Designing a nanobody against 3-ketosteroid-delta-1-dehydrogenase

The target, a Bacillales 3-ketosteroid-delta-1-dehydrogenase or possibly one domain of it: MAEERRSIKNYEDTYEMTRSGKIIAKRNGNEKVKKGDPYGFKRVHLYKDGGRNLFNTFELWKETFKDADESEFRGTK

The starting nanobody: QVQLQESGGGLVQAGGSLRLSCAASGRPLSLYSMGWFRQAPGKEREFVAAIDYDGGSTKYVDSVKGRFTISRDNSKNTVYLEMNSLKPEDTAVYYCGASLNETLNPLGEEWFNYWGQGTQVTVSS

Computed backbone of the complex, before any changes:
Amino acid sequence: MAEERRSIKNYEDTYEMTRSGKIIAKRNGNEKVKKGDPYGFKRVHLYKDGGRNLFNTFELWKETFKDADESEFRGTK
Amino acid sequence: QVQLQESGGGLVQAGGSLRLSCAASGRPLSLYSMGWFRQAPGKEREFVAAIDYDGGSTKYVDSVKGRFTISRDNSKNTVYLEMNSLKPEDTAVYYCGASLNETLNPLGEEWFNYWGQGTQVTVSS
Repeated sequence: MAEERRSIKNYEDTYEMTRSGKIIAKRNGNEKVKKGDPYGFKRVHLYKDGGRNLFNTFELWKETFKDADESEFRGTK
Repeated sequence: QVQLQESGGGLVQAGGSLRLSCAASGRPLSLYSMGWFRQAPGKEREFVAAIDYDGGSTKYVDSVKGRFTISRDNSKNTVYLEMNSLKPEDTAVYYCGASLNETLNPLGEEWFNYWGQGTQVTVSS
């Protein structure tokens, strides 16, 4: 089964996060990767309206998946 | 999640000073950019000041530049707003907010994830 995805707050048109902590660009369905690793971002840049914002990935995941156990996060803390 | 509690509001005469505090618990404030917003009766909540996660950058709304100073002390898990030369138009409930966005751009209230309950500042003429 496909992994659950949820929109990232303020990025509802542009990015989703998966339950395991991958970030998906909604335009083309591609995973954001750091050196080929979709889990490699301790901090991640997200783009909106020509601007770039910076997030701690684990904190963003916790906000997106408030109901999940923290052990489900596979990304970089 | 982080819990925020404002304090230090009160009644002050025009030209006076107040220092607001925003104490955090539950999570270290070093994870967040922090902001102060205010809301006067019948108006939308408006941006006042922000400080990035480590204190390296600050921003202010034009109407408070030179009068207000935002600062943070991560060792005390607290953010401050020092307000000088207060004017009656500064009268509002002041709210502390925390943002997962580590940059200070953009600064609208929708970018802030956690809020305190507010503290009333009243400036008499």

The site spans the target's strands (R43, K48 and G51 to N56), a helical face (E59, L60, K62 and E63) and loops (K9 to Y11, and G50). Residues are numbered sequentially along each chain, not by an antibody scheme. Every structure and binding outcome here is a computer prediction, not a measurement. Each trial mutates the parent, the best nanobody so far, which at first is the starting one.

Trial 1. What happens when E110L and Y114R are made together in CDR3? Prediction: the variant ranks far lower, with no reliable placement on the target. In the parent, E110 makes a backbone hydrogen bond with target N10, and Y114 hydrogen-bonds to target E63. Arginine might seem a natural partner for that glutamate, but the pair fails, and either mutation could be responsible.

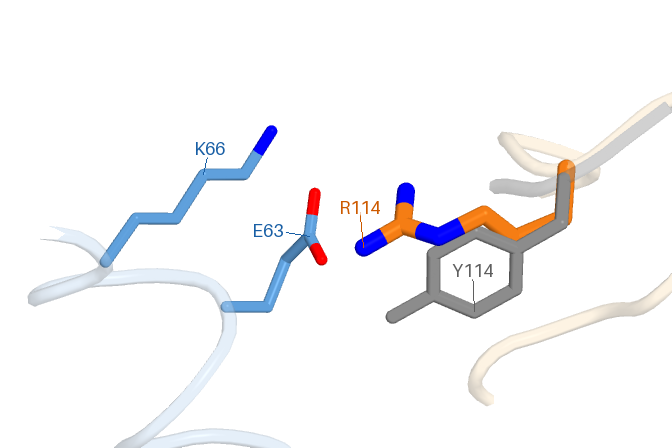
Y114R laid onto the parent's pose near target E63 and K66, with the old side chain gray, the new one orange and target residues blue. The close-ups each come from a single predicted structure, whose polar contacts are dashed; a bond that most other predictions lack is treated as absent in the text.

Trial 2. How does the CDR3 pair N101D and T103G fare? Prediction: the modelled interaction gets much weaker, and the binding pose becomes uncertain. Both original residues hydrogen-bond to target N53, and N101 also lies against N53 and target F55. Aspartate cannot donate a hydrogen bond as asparagine can, and glycine has no hydroxyl, so either could disturb this arrangement.

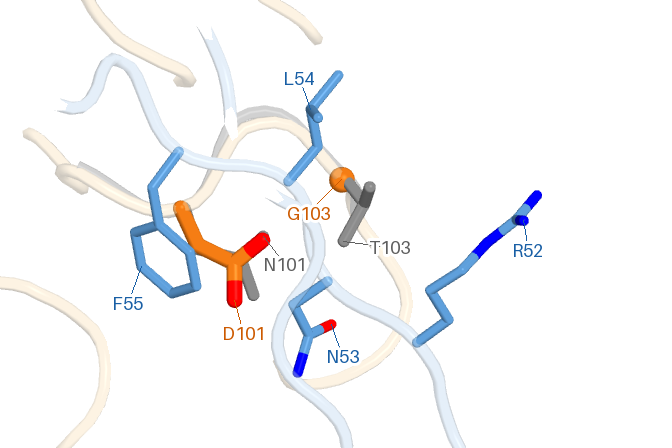
N101D and T103G laid onto the parent's pose beside target R52, N53, L54 and F55.

Trial 3. What about D54S in CDR2 with N105R in CDR3? Prediction: this variant ranks higher and becomes the parent. Binder position 54 has no stable target contact before or after. N105 only grazes target N53, whereas the longer R105 rests on target G51, and binder P106 now settles against N53. These contacts suggest that the arginine helps, although neither mutation is tested alone.

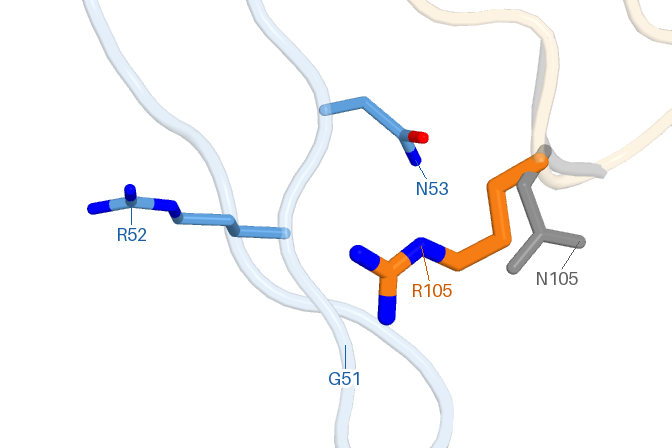
N105R beside target G51, R52 and N53.

Trial 4. What does L100Y do in CDR3? Prediction: it ranks far lower, and no convincing complex forms. L100 fits against target F55, E59 and E63, where strand meets helix. Tyrosine is longer, flatter and tipped with a hydroxyl, so it probably fits poorly in a space that suits leucine.

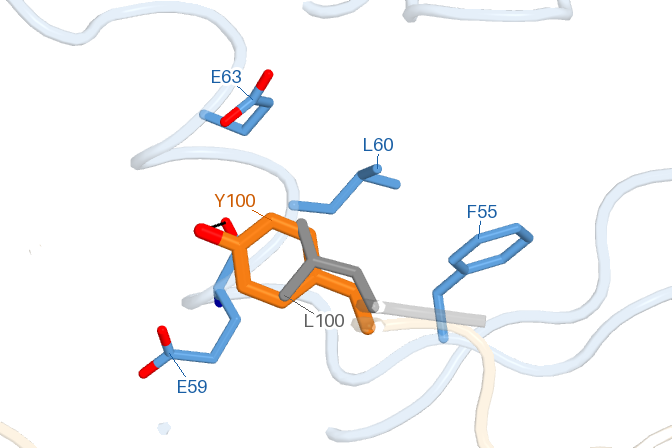
L100Y among target F55, E59, L60 and E63.

Trial 5. How does the interface respond to R27Y in CDR1? Prediction: the rank stays about the same, and the parent is kept. R27 forms a salt bridge with target E59 but also sits near the positive charge of target K62. Tyrosine gives up both the attraction and the repulsion, and hydrogen-bonds to K62 instead. The gains and losses appear to cancel.

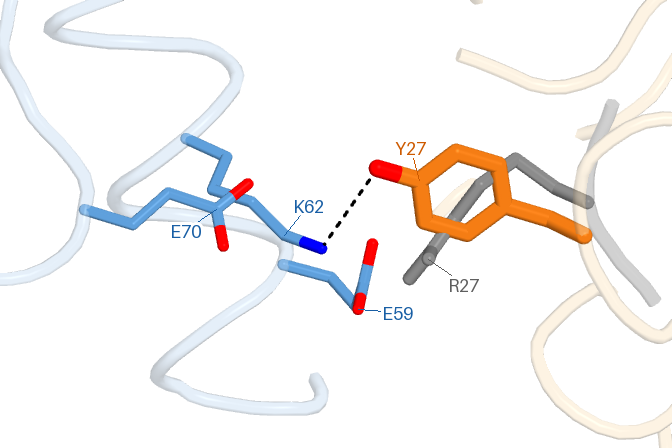
R27Y near target E59, K62 and E70.

Trial 6. What happens with N101D on its own? Prediction: the modelled interaction is far weaker, with no dependable pose. This mutation is therefore damaging even with T103 intact. Aspartate has nearly the shape of asparagine, so the likely trouble is chemical: a negative charge replaces the neutral amide that hydrogen-bonds to target N53 and lies against target F55.

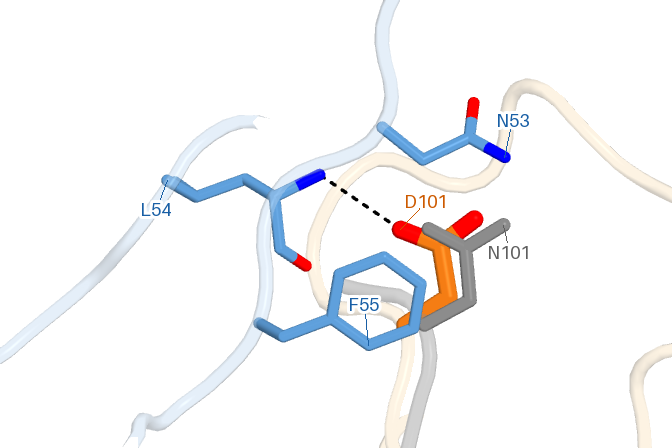
N101D beside target N53, L54 and F55.

Trial 7. Where does N113R, in CDR3, leave the design? Prediction: it ranks far below the parent and loses its well-defined position on the target. N113 only brushes target K9 and E63. A long, positive side chain may crowd this spot or repel K9, despite the nearby glutamate. A residue with little contact is not necessarily free to change.

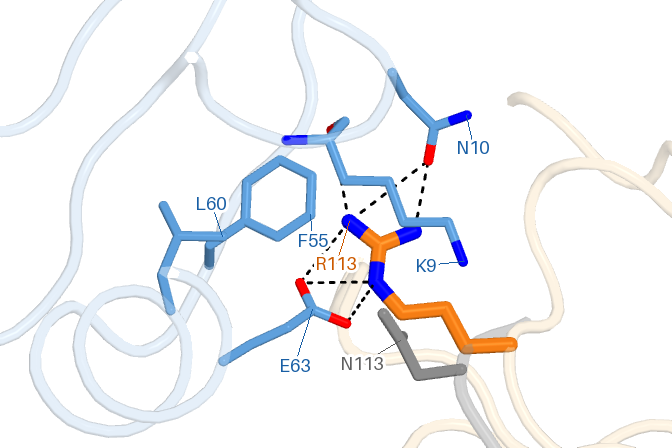
N113R near target K9, N10, F55, L60 and E63.

Trial 8. What follows from N101I? Prediction: the modelled interaction gets weaker. Isoleucine still touches target N53 and F55 but cannot keep the hydrogen bond to N53. Binder T103 also loses its bond to N53, and binder Y53 its bond to target R43. Packing shifts too: binder L100 reaches target L60, and binder E102 trades target L54 for R43. Packing apparently cannot replace the lost polar contacts.

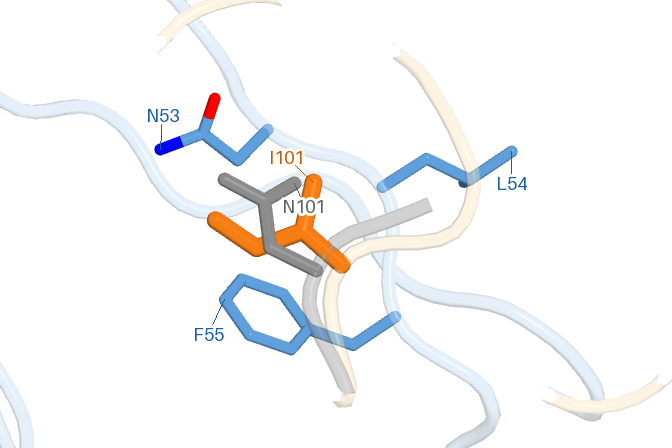
N101I beside target N53, L54 and F55.

Trial 9. How does W111F in CDR3 compare with the parent? Prediction: it ranks much lower, with no trustworthy binding pose. W111 spreads its double ring across target N10, Y11 and K48. Phenylalanine is also aromatic, so aromatic character alone seems insufficient, and the particular shape or polarity of tryptophan may matter.

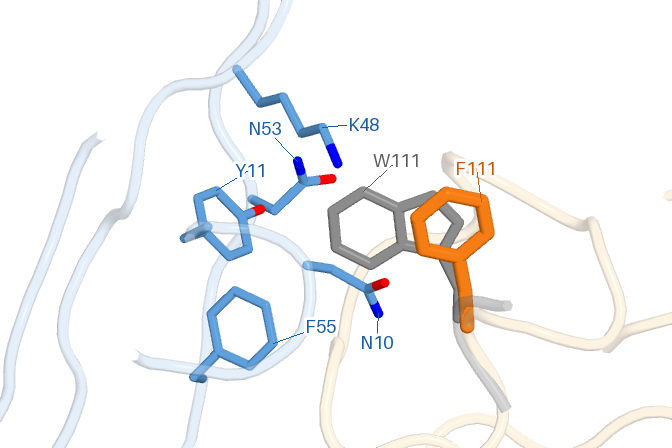
W111F among target N10, Y11, K48, N53 and F55.

Trial 10. What is the effect of L31Y in CDR1? Prediction: the modelled interaction is essentially unchanged, so L31 stays. Leucine and tyrosine both rest on target E59. Elsewhere, binder E102 gains packing against target R43, while binder Y53 loses its hydrogen bond to R43 and binder P106 leaves target N53. Position 31 seems to have room for a ring without profiting from it.

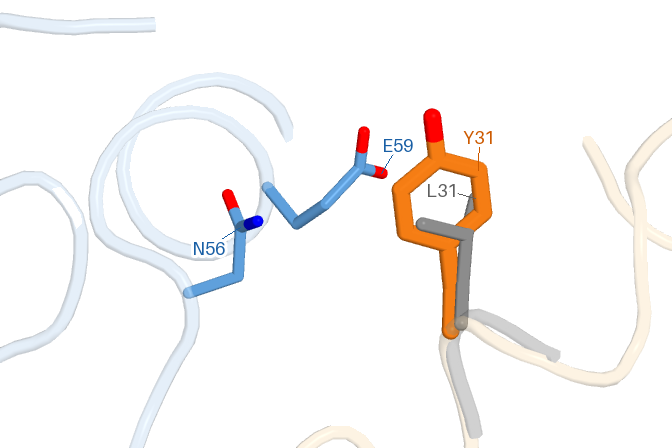
L31Y near target N56 and E59.

Trial 11. What does P106G do in CDR3? Prediction: the variant ranks higher and takes over as the parent. Proline lies against target N53, while glycine hardly reaches it, so the contacts at this position do not explain the gain. Glycine permits backbone angles that proline forbids, which may let the loop seat its other residues better.

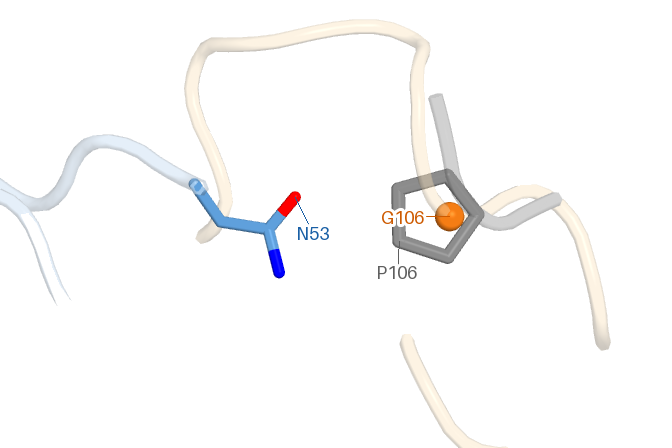
P106G beside target N53.

Trial 12. How does N113H fare? Prediction: the modelled interaction weakens. Histidine presses against target K9 and E63, which asparagine only skims, yet the extra contact brings no benefit. Both larger residues tried here, arginine and histidine, rank lower, suggesting that space is limited.

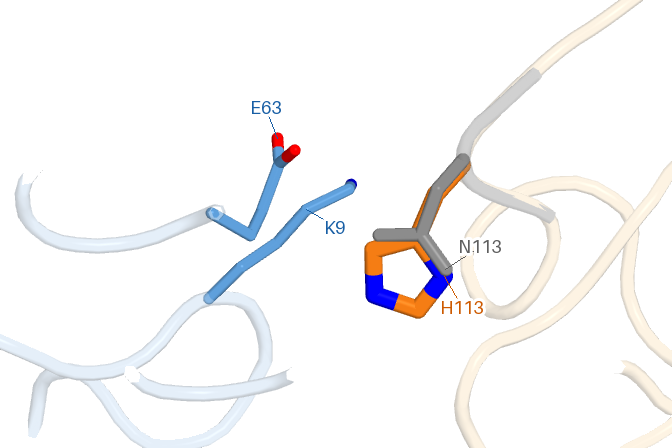
N113H near target K9 and E63.

Trial 13. What happens with W111M? Prediction: it ranks below the parent. Methionine keeps the contact with target N10 but loses those with target Y11 and K48, consistent with a slim side chain covering less of the patch. The contacts do not show why it holds a pose when phenylalanine, in an earlier parent, does not.

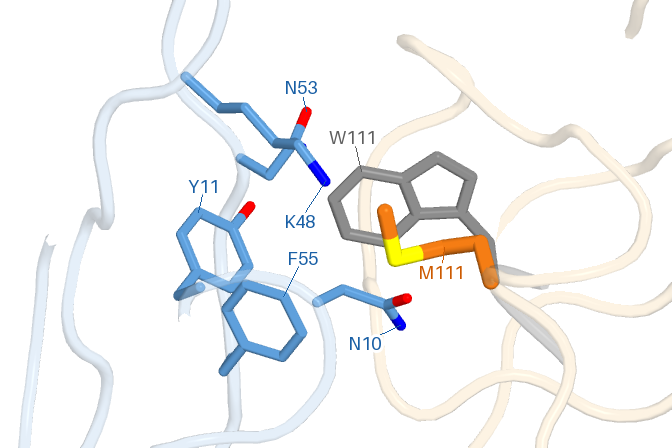
W111M among target N10, Y11, K48, N53 and F55.

Trial 14. What comes of combining R105Q with G106P? Prediction: the modelled interaction gets weaker. In this parent, R105 rests on target G51 and hydrogen-bonds to the backbone of target K48 and D49. The shorter, neutral glutamine only grazes target G51, R52 and N53, while proline regains its contact with N53. Restoring proline reverses the mutation favored in trial 11, so the drop cannot be assigned to glutamine alone.

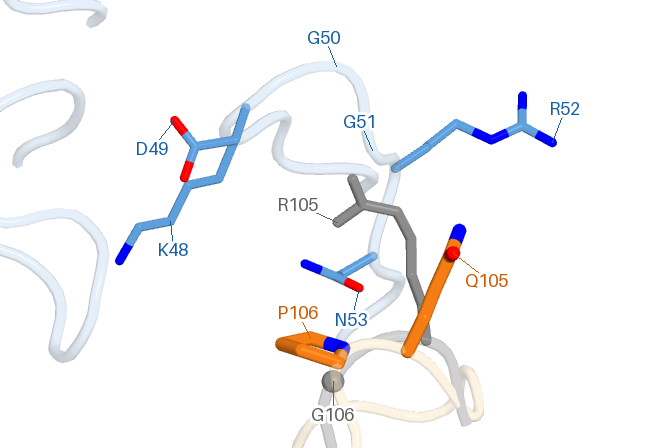
R105Q and G106P beside the target stretch from K48 to N53.

Trial 15. How do N101L and Y114N perform together? Prediction: the variant ranks far lower, and its placement is unreliable. Leucine cannot make the hydrogen bond from binder position 101 to target N53, and asparagine may be too short to replace the bond from Y114 to target E63. The first loss echoes N101I, but the two effects cannot be separated here.

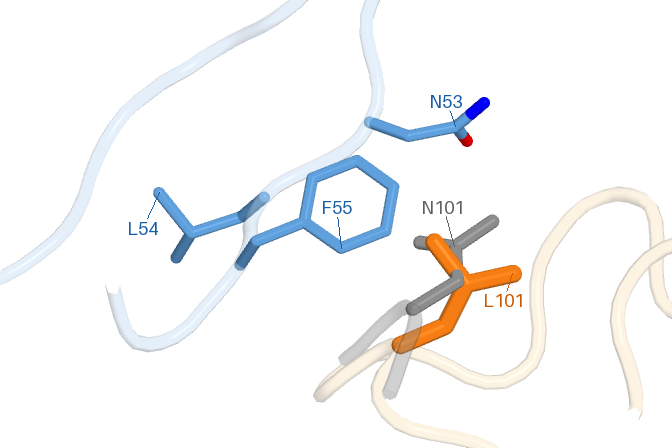
N101L beside target N53, L54 and F55.

Trial 16. What does E102L do in CDR3? Prediction: the modelled interaction gets stronger, and the mutation is kept. E102 forms a salt bridge with target R43 and packs against R43 and target L54. Leucine gives up R43 but keeps the L54 packing and the backbone-to-backbone hydrogen bond with L54, and it adds contact with target F55. Covering these hydrophobic residues seems worth more than the salt bridge.

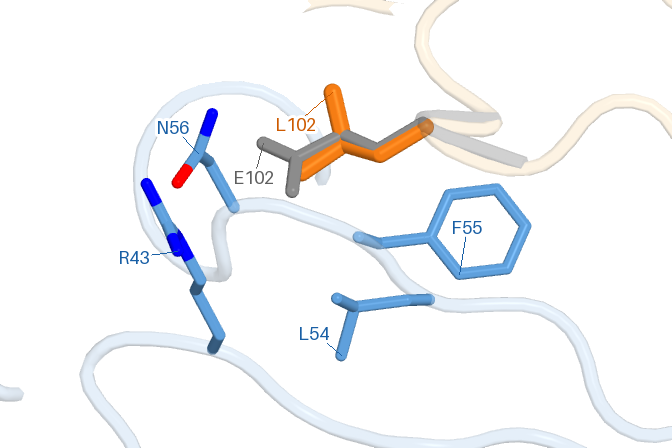
E102L among target R43, L54, F55 and N56.

The best design carries D54S, E102L, N105R and P106G. It ranks far higher than the starting nanobody, and its interface is predicted with confidence.

Its sequence: QVQLQESGGGLVQAGGSLRLSCAASGRPLSLYSMGWFRQAPGKEREFVAAIDYSGGSTKYVDSVKGRFTISRDNSKNTVYLEMNSLKPEDTAVYYCGASLNLTLRGLGEEWFNYWGQGTQVTVSS

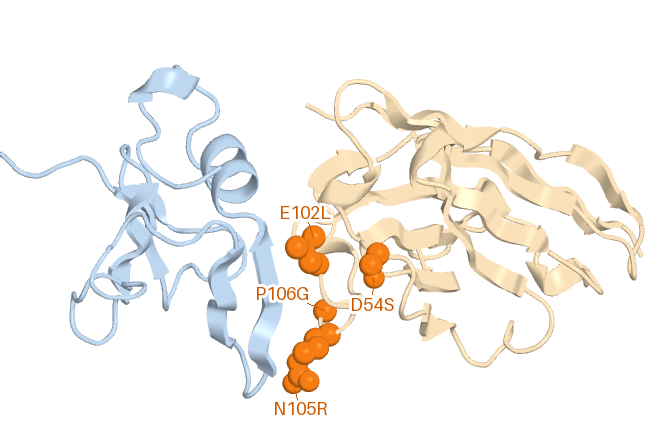
The final complex, with the target pale blue, the binder pale orange and the side chains that differ from the start shown as orange spheres.

For this target, the predictions favor a CDR3 that runs along target N53 to F55 with alternating chemistry. Binder L100 and L102 supply aliphatic packing around target F55, with L102 also pairing with the backbone of target L54. Binder N101 and T103 supply neutral hydrogen bonds to target N53. Further along, the favored loop has arginine at 105 against target G51, flexible glycine at 106, and tryptophan at 111 across target N10, Y11 and K48.

Binder E110 and Y114 hold hydrogen bonds to the target's K9–N10 loop and E63, and are sensible to keep, though neither is mutated alone. Binder Y53 contacts target R43. CDR1 appears more tolerant, accepting tyrosine at 27 or 31 without gain.

The predictions argue against tyrosine at binder position 100, an acidic or purely hydrophobic residue at 101, proline at 106, smaller substitutes for tryptophan at 111, and added bulk at 113.